# Nanobody design against a Nocardia SseB family protein

The starting nanobody covered a largely hydrophobic stretch of β-strands and loops, flanked by helices, on an SseB family protein from Nocardia. The target sequence may be a single domain of that protein. All structures and outcomes here were computed, and none was measured.

Target: MGDEDGVARFRSEVAAFYAGFGQSELLVSAFRDAVLFVPLTGDDRIFTSEVGGVHWICAFTSVEELAAYWQRRGAVTPPREYRYHTLRGDRLAEYAAGRAKPTGVMVDAVGTTPMAFPPAIQEDQKGTATVGVV

Starting nanobody: QVKLQESGGGLVQPGGSLRLSCASSVPISGILLIGWYRQAPGKQRELVAGIVNGGLIFYADSVKGRFTISRDDAKNTVFLQMNSLTTEDTAVYYCNALLFTPRGLQDYWGQGTQVTVSS

Predicted complex (target, then binder):
């Protein structure tokens, strides 16, 4: 029950950004506290979408937003059953940071106010100066 | 099909400034994330700055305080203002746009623009 306040607060902070009044620290705090619906693959791993060497976890503030994502995938028949976990944003961020590939979180990708949290890949860049030909 | 065109690169002395532009063939209000990446010779492409639809902005630690990303929706253009440049900023700079399509999340790259910082 306390998680509903975290989702409501997250949606409010996102709306503030779209209205031009957003504050990054408040948004990140609200994301970390939010309980999000995270789709699973058929073998019960977190679904990711790879784009240009970055993996994106598509997370959702509601089952309706998750269902809309699959419905908007025009060439793909929507699944008969939506497999998902519910995870707090801080756990999702920890999971993303622990992956070998750069991984970000995209929330409500087909909604009216999508929000992206790009990878915290600074660890992979090791100070961002040298990932070169080694 | 999204087309991105970078411009504004060039040769500049250390301590100098450049402003890069990324013009989009589609309205940028419909793009989930626009990012600037750079790649120095022999190095992997790295994220420099990004702007999320809705206005959230982020920077790589190496450029924070020196670079500023901004957007002009009316011109379908995203900018990267680069100040206090050092030789470590020498690279090809690429614009990237992330969109949702019926095939899922897809990105599109510009051709890149060269930035060379040399005395």
């Amino acid at each position: 029950m306390g998680d509903e306040d975290g989702v409501a607060r997250f949606r409010s902070e996102v709306a503030a950004f779209y209205a031009g009044f957003g504050q990054s620290e408040l948004l990140v705090s609200a994301f970390r506290d939010a309980v999000l619906f995270v789709p699973l693959t058929g073998d019960d791993r977190i679904f990711t979408s790879e784009v240009g060497g970055v993996h994106w976890i598509c997370a959702f503030t509601s089952v309706e937003e998750l269902a809309a994502y699959w419905q908007r995938r025009g060439a793909v028949t929507p699944p008969r059953e939506y497999r998902y976990h519910t995870l707090r944003g801080d756990r999702l961020a920890e999971y993303a940071a622990g992956r070998a590939k750069p991984t970000g979180v995209m929330v409500d990708a087909v909604g009216t106010t999508p929000m992206a949290f790009p990878p915290a890949i600074q660890e992979d860049q090791k100070g961002t100066a040298t990932v070169g030909v080694v | 099909q999204v087309k991105l065109q970078e411009s504004g690169g060039g040769l500049v002395q250390p301590g100098g400034s450049l402003r890069l532009s990324c013009a989009s063939s589609v309205p940028i209000s419909g793009i989930l994330l626009i990012g600037w990446y750079r790649q120095a010779p022999g190095k992997q492409r790295e994220l420099v700055a990004g702007i999320v639809n809705g206005g959230l902005i982020f920077y790589a630690d190496s450029v924070k305080g020196r670079f500023t990303i901004s957007r002009d929706d009316a011109k379908n253009t995203v900018f990267l203002q680069m100040n206090s440049l050092t030789t470590e900023d020498t690279a090809v700079y690429y614009c990237n746009a992330l969109l949702f399509t019926p095939r899922g999340l897809q990105d599109y790259w510009g051709q890149g623009t060269q930035v060379t910082v040399s005395s």

Numbering runs sequentially along each chain rather than by an antibody scheme. Every swap is in the nanobody, and target residues are marked as such.

## Step 1: G54→F, L56→M, F58→S

In CDR2, G54 grazed target F17 and Y18, L56 lay against target F17, S24, L27 and M115, and F58 rested on target P118. Together the swaps were expected to reduce affinity sharply. The nanobody repositioned: F54 met target F17, Y18 and M115, M56 moved to target F117, and S58 reached target P119 and I121. The bulky F54 may have displaced position 56.

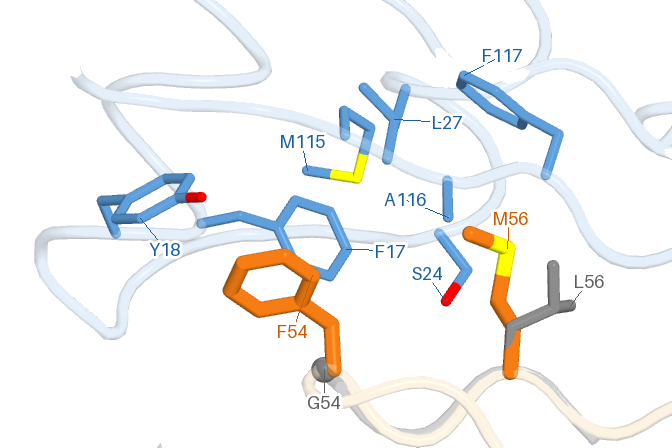
L56→M and G54→F near target F17, Y18 and M115, with the old binder laid onto the new pose, old side chains gray, new ones orange and target residues blue. Here and below, any dashes link polar atoms that lie close in one sampled model; the text follows the consensus of the predictions, so the two can differ.

## Step 2: L98→G

L98 in CDR3 sat against target V51 and W56. Glycine was expected to reduce affinity greatly. It kept no lasting contact, and the nanobody shifted, bringing its L105 onto target V51. Removing the side chain probably left this hydrophobic patch poorly filled and loosened the loop.

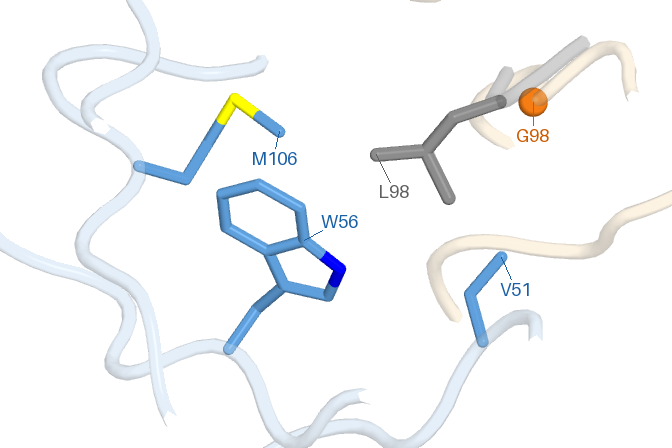
L98→G beside target V51, W56 and M106.

## Step 3: V52→I, L98→F, P102→I

V52 touched target M115 and A116, L98 touched target V51 and W56, and the P102 backbone hydrogen-bonded to target R73 and G74. A steep fall in affinity was expected. No reliable complex emerged, leaving the cause unclear.

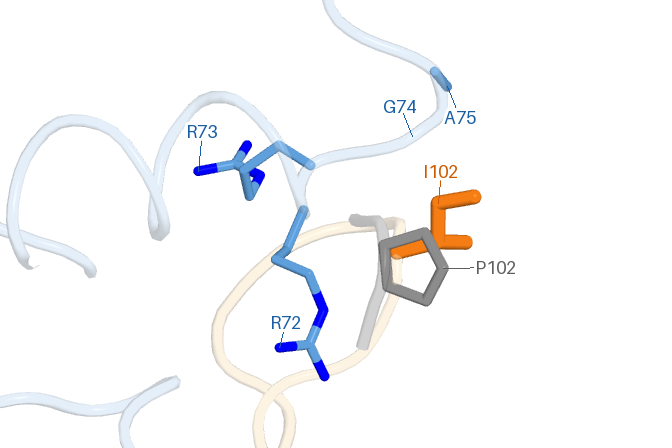
P102→I near target R72, R73 and G74, with the variant laid onto the earlier design's pose.

## Step 4: R103→Y

R103 in CDR3 hydrogen-bonded to target R73 through its own backbone. Tyrosine was expected to leave affinity about unchanged and was not kept. It leaned on target A75 instead, suggesting that the arginine side chain mattered little.

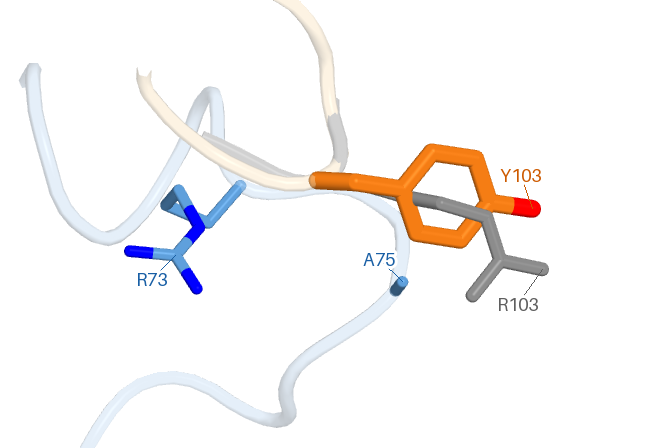
R103→Y beside target R73 and A75.

## Step 5: P102→F, L105→G, D107→L

In CDR3, P102 bonded to target R73 and G74, L105 covered target W56, and D107 touched target V51. The trio was expected to reduce affinity severely. It could not be docked with confidence, though losing both a rigid proline and a hydrophobic contact may have unsettled the loop.

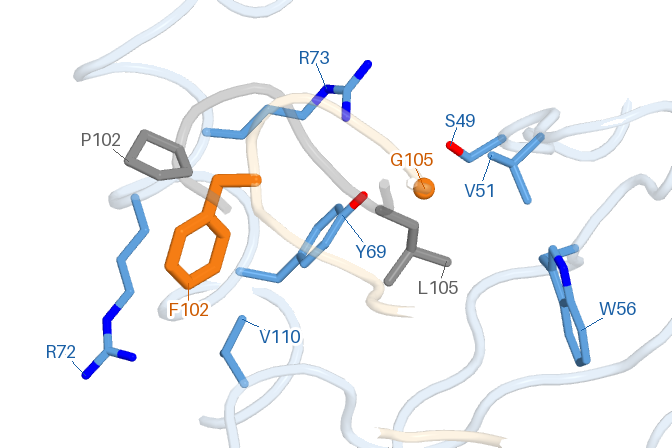
P102→F and L105→G, shown with target W56, R72 and R73.

## Step 6: P102→R

P102, with its backbone bonds to target R73 and G74, was swapped alone. Affinity was expected to drop. R102 only brushed target R72 and R73, and the bonds disappeared. Proline probably held the loop in shape for them, and nearby target arginines may also have repelled the new charge.

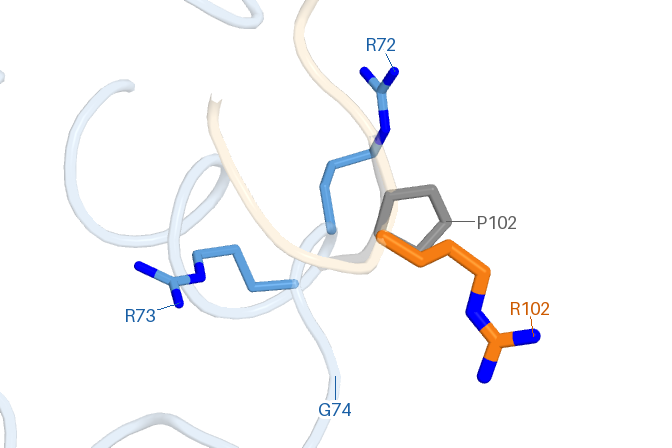
P102→R beside target R72, R73 and G74.

## Step 7: L33→F, G54→A, L98→N

L33 in CDR1 touched target W56, G54 skimmed target F17 and Y18, and L98 met target V51 and W56. The combination was expected to enhance affinity and became the running best. In an adjusted pose, F33 spanned target V54 and W56, A54 met target F17 and M115, and N98 retained only target V51. Framework Y37 gained a hydrogen bond to the target G52 backbone. Broader hydrophobic coverage may have helped, but no swap was isolated.

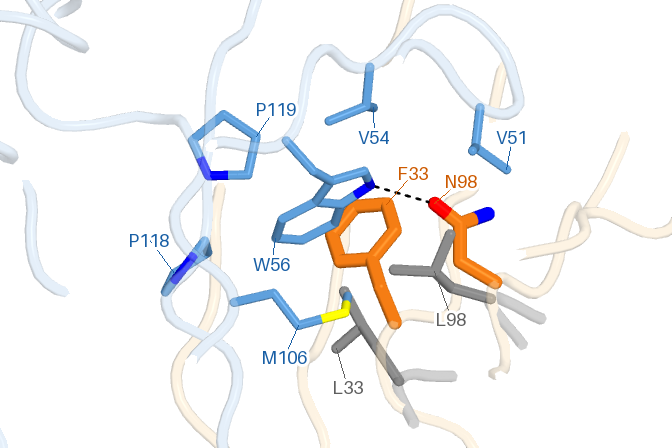
L98→N and L33→F around target V51, V54 and W56.

## Step 8: G55→S, F100→N, D107→S

G55 in CDR2 had no lasting contact. In CDR3, F100 lay against target Y69, R72 and V110, while D107 touched target V51 and bonded to the target G52 backbone. The swaps were expected to reduce affinity markedly. Without a dependable model of the complex, the loss could not be traced.

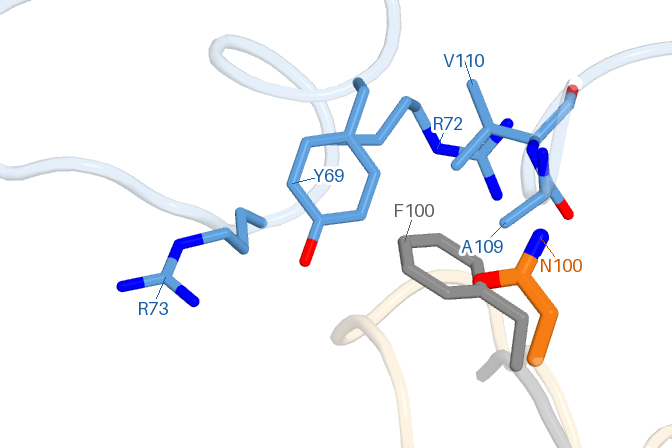
F100→N near target Y69, R72 and V110, with the variant laid onto the earlier design's pose.

## Step 9: V52→S, F100→K, D107→S

V52 touched target A116 and P118, F100 touched target Y69, R72 and V110, and D107 met target V51 and G52. Expected affinity hardly moved, so the running best stood. In a shifted pose, S52 kept the valine's partners and S107 made only faint contact. K100 lay along target V110 and hydrogen-bonded to the target G111 backbone. Lysine's long chain and polar tip seemed a workable alternative to the ring.

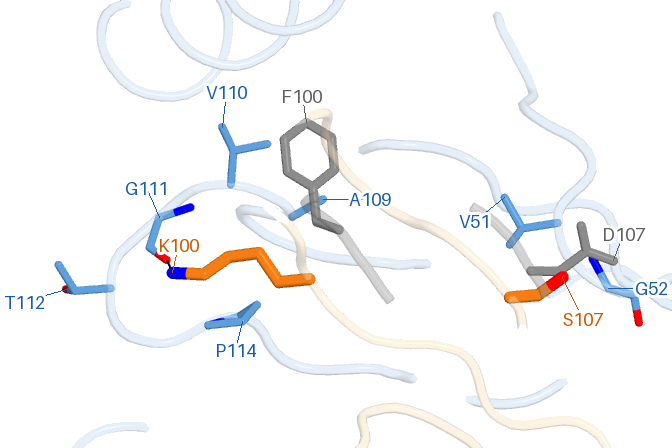
F100→K and D107→S with target V51, G52, V110 and G111.

## Step 10: I57→T, N98→L, F100→K

I57 in CDR2 grazed target P118, T130 and G132, N98 touched target V51, and F100 rested on target Y69, R72 and V110. These swaps were expected to enhance affinity and were all carried forward. The nanobody resettled, with L98 regaining target W56 and K100 meeting target V110, P114 and the G111 backbone. T57 stayed peripheral. Renewed packing plus the lysine's hydrogen bond offered a plausible joint explanation.

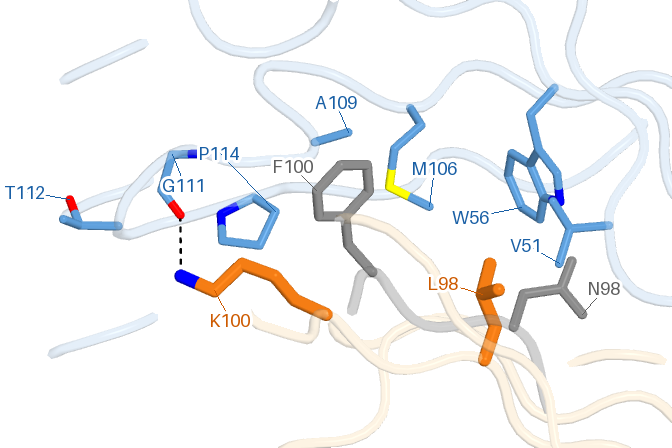
F100→K and N98→L with target V51, W56, G111 and P114.

## Step 11: V52→I, N53→F, D107→M

V52 lay against target A116, F117 and P118, N53 in CDR2 hydrogen-bonded to the backbone of target P114 and A116, and D107 touched target V51 and G52. A large reduction in affinity was expected. No trustworthy pose was found. Phenylalanine could not have supplied asparagine's side-chain bonds, which may have contributed.

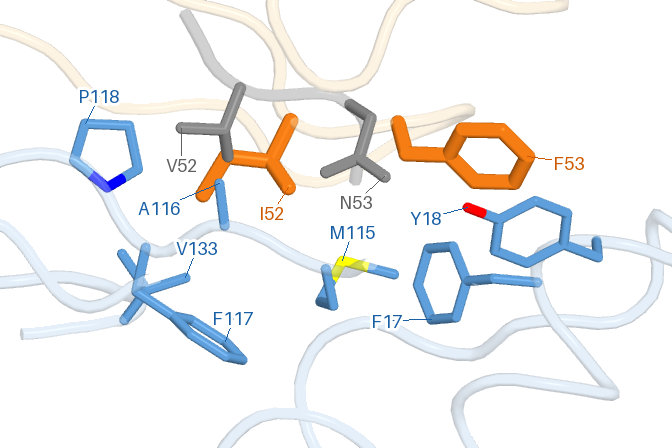
N53→F and V52→I near target M115, A116, F117 and P118.

## Step 12: F58→S

F58 now rested on target P119. Serine alone was expected to enhance affinity, giving a new running best. It hydrogen-bonded to the target P119 backbone and touched target I121, which framework L47 and A60 also reached. The smaller side chain probably let the framework approach, although binder E46 came near the like-charged target E123. The same swap had failed in step 1, among other swaps and on an earlier design.

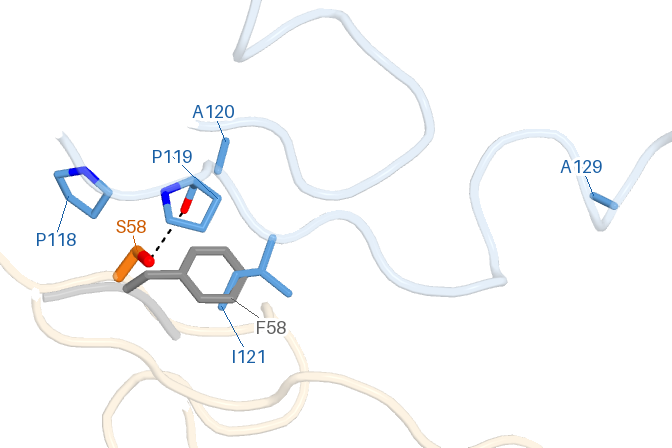
F58→S beside target P118, P119 and I121.

## Step 13: N96→D

N96, at the base of CDR3, only skimmed target G52. Aspartate was expected to make little difference to affinity and was dropped. Its contact was equally faint, so the charge apparently had little to act on.

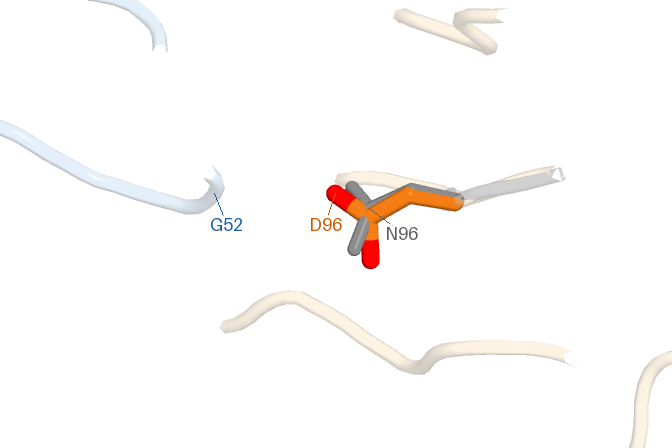
N96→D beside target G52.

## Step 14: L32→W, G50→Y, N53→M

L32 in CDR1 sat against target M106 and P114, G50 in CDR2 grazed target I121, and N53 touched target M115 while bonding to the backbone on either side. The set was expected to reduce affinity heavily. Its placement was uncertain, but crowding and lost hydrogen bonds were both plausible causes.

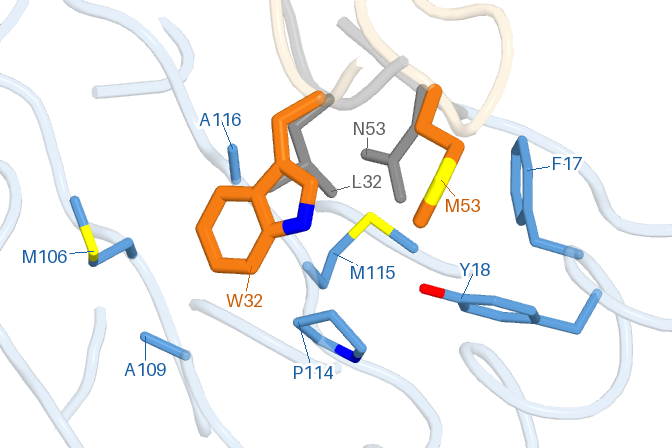
L32→W and N53→M near target M106, P114, M115 and A116.

## Step 15: F33→L, A54→F, K100→F

F33 covered target V54, W56 and P119, A54 touched target F17, and K100 engaged target V110 and G111. Expected affinity fell a long way. L33 kept only target W56, and F100 returned to target Y69 and R72 without the lysine's bond. F54 spread over target F17, L27, M115 and F117, while binder N53 lost its bond to target A116. The extra packing may have cost a more valuable backbone interaction.

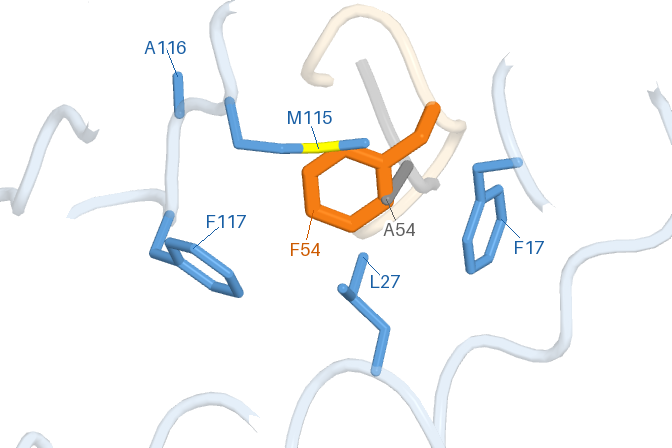
A54→F among target F17, L27, M115 and F117.

## Step 16: A54→I, L56→W, Y59→R

In CDR2, A54 touched target F17, L56 met target V28, F117 and P118, and Y59 brushed target I121. The swaps were expected to reduce affinity. I54 added target M115, W56 added target S24, L27 and V133, and R59 stayed marginal. However, binder N53, P102 and L105 all lost contacts, suggesting that bulk in CDR2 disturbed the fit elsewhere.

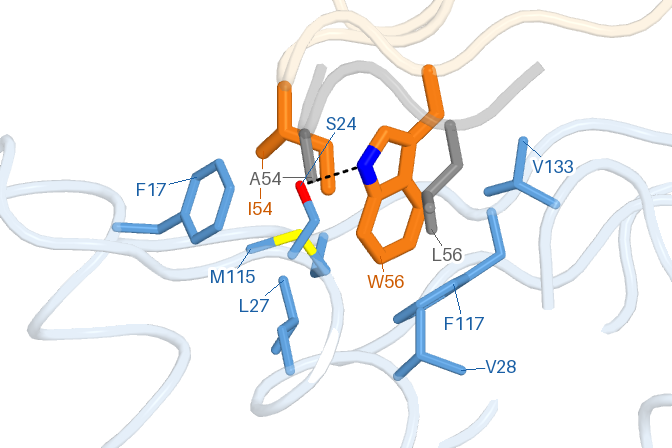
L56→W and A54→I with target F17, S24, L27, V28 and M115.

## Step 17: I34→L, L98→N, D107→S

I34 in CDR1 had no lasting contact, L98 touched target V51 and W56, and D107 touched target V51. Affinity was expected to stay roughly level, and the swaps were not kept. L34 remained out of contact, N98 lost target W56, and S107 kept target V51. Binder L105 moved onto target V51, perhaps compensating. Unlike glycine, asparagine apparently filled enough of position 98.

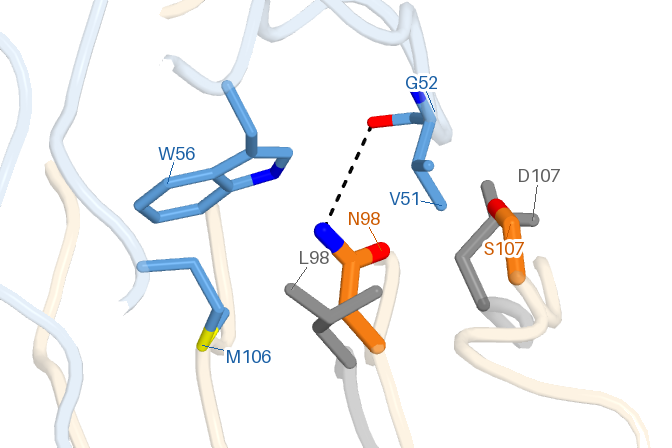
L98→N and D107→S beside target V51, G52 and W56.

The best design overall came from step 12 and carried L33→F, G54→A, I57→T, F58→S and F100→K, with L98 restored. Its modelled interface was confident, and it was expected to enhance affinity greatly over the start.

Final nanobody: QVKLQESGGGLVQPGGSLRLSCASSVPISGILFIGWYRQAPGKQRELVAGIVNAGLTSYADSVKGRFTISRDDAKNTVFLQMNSLTTEDTAVYYCNALLKTPRGLQDYWGQGTQVTVSS

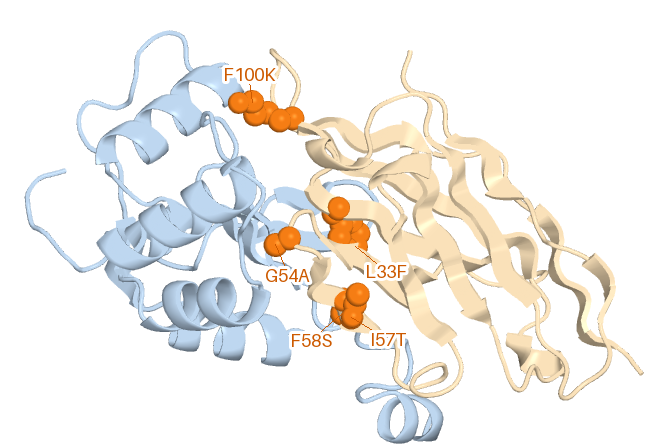
The final complex, with the target pale blue, the binder pale orange and side chains that differ from the start as orange spheres.

What this target wants, as the predictions had it, is hydrophobic coverage combined with hydrogen bonds to its exposed backbone. They favored binder F33 and L98 over target V51, V54 and W56, binder L32 and L105 around target M106, and binder V52 and L56 against target F117 and P118. For backbone bonds they favored binder N53 at target P114 and A116, K100 at target G111, and a small polar S58 at target P119. They also favored a small residue at binder position 54 and proline at 102.

The predictions argued against glycine at binder position 98 and against replacing P102. Bulky residues at 54 and hydrophobic replacements for N53 also fared poorly, though only in combinations. Binder positions 96 and 103, and serine at 107, appeared to allow some freedom.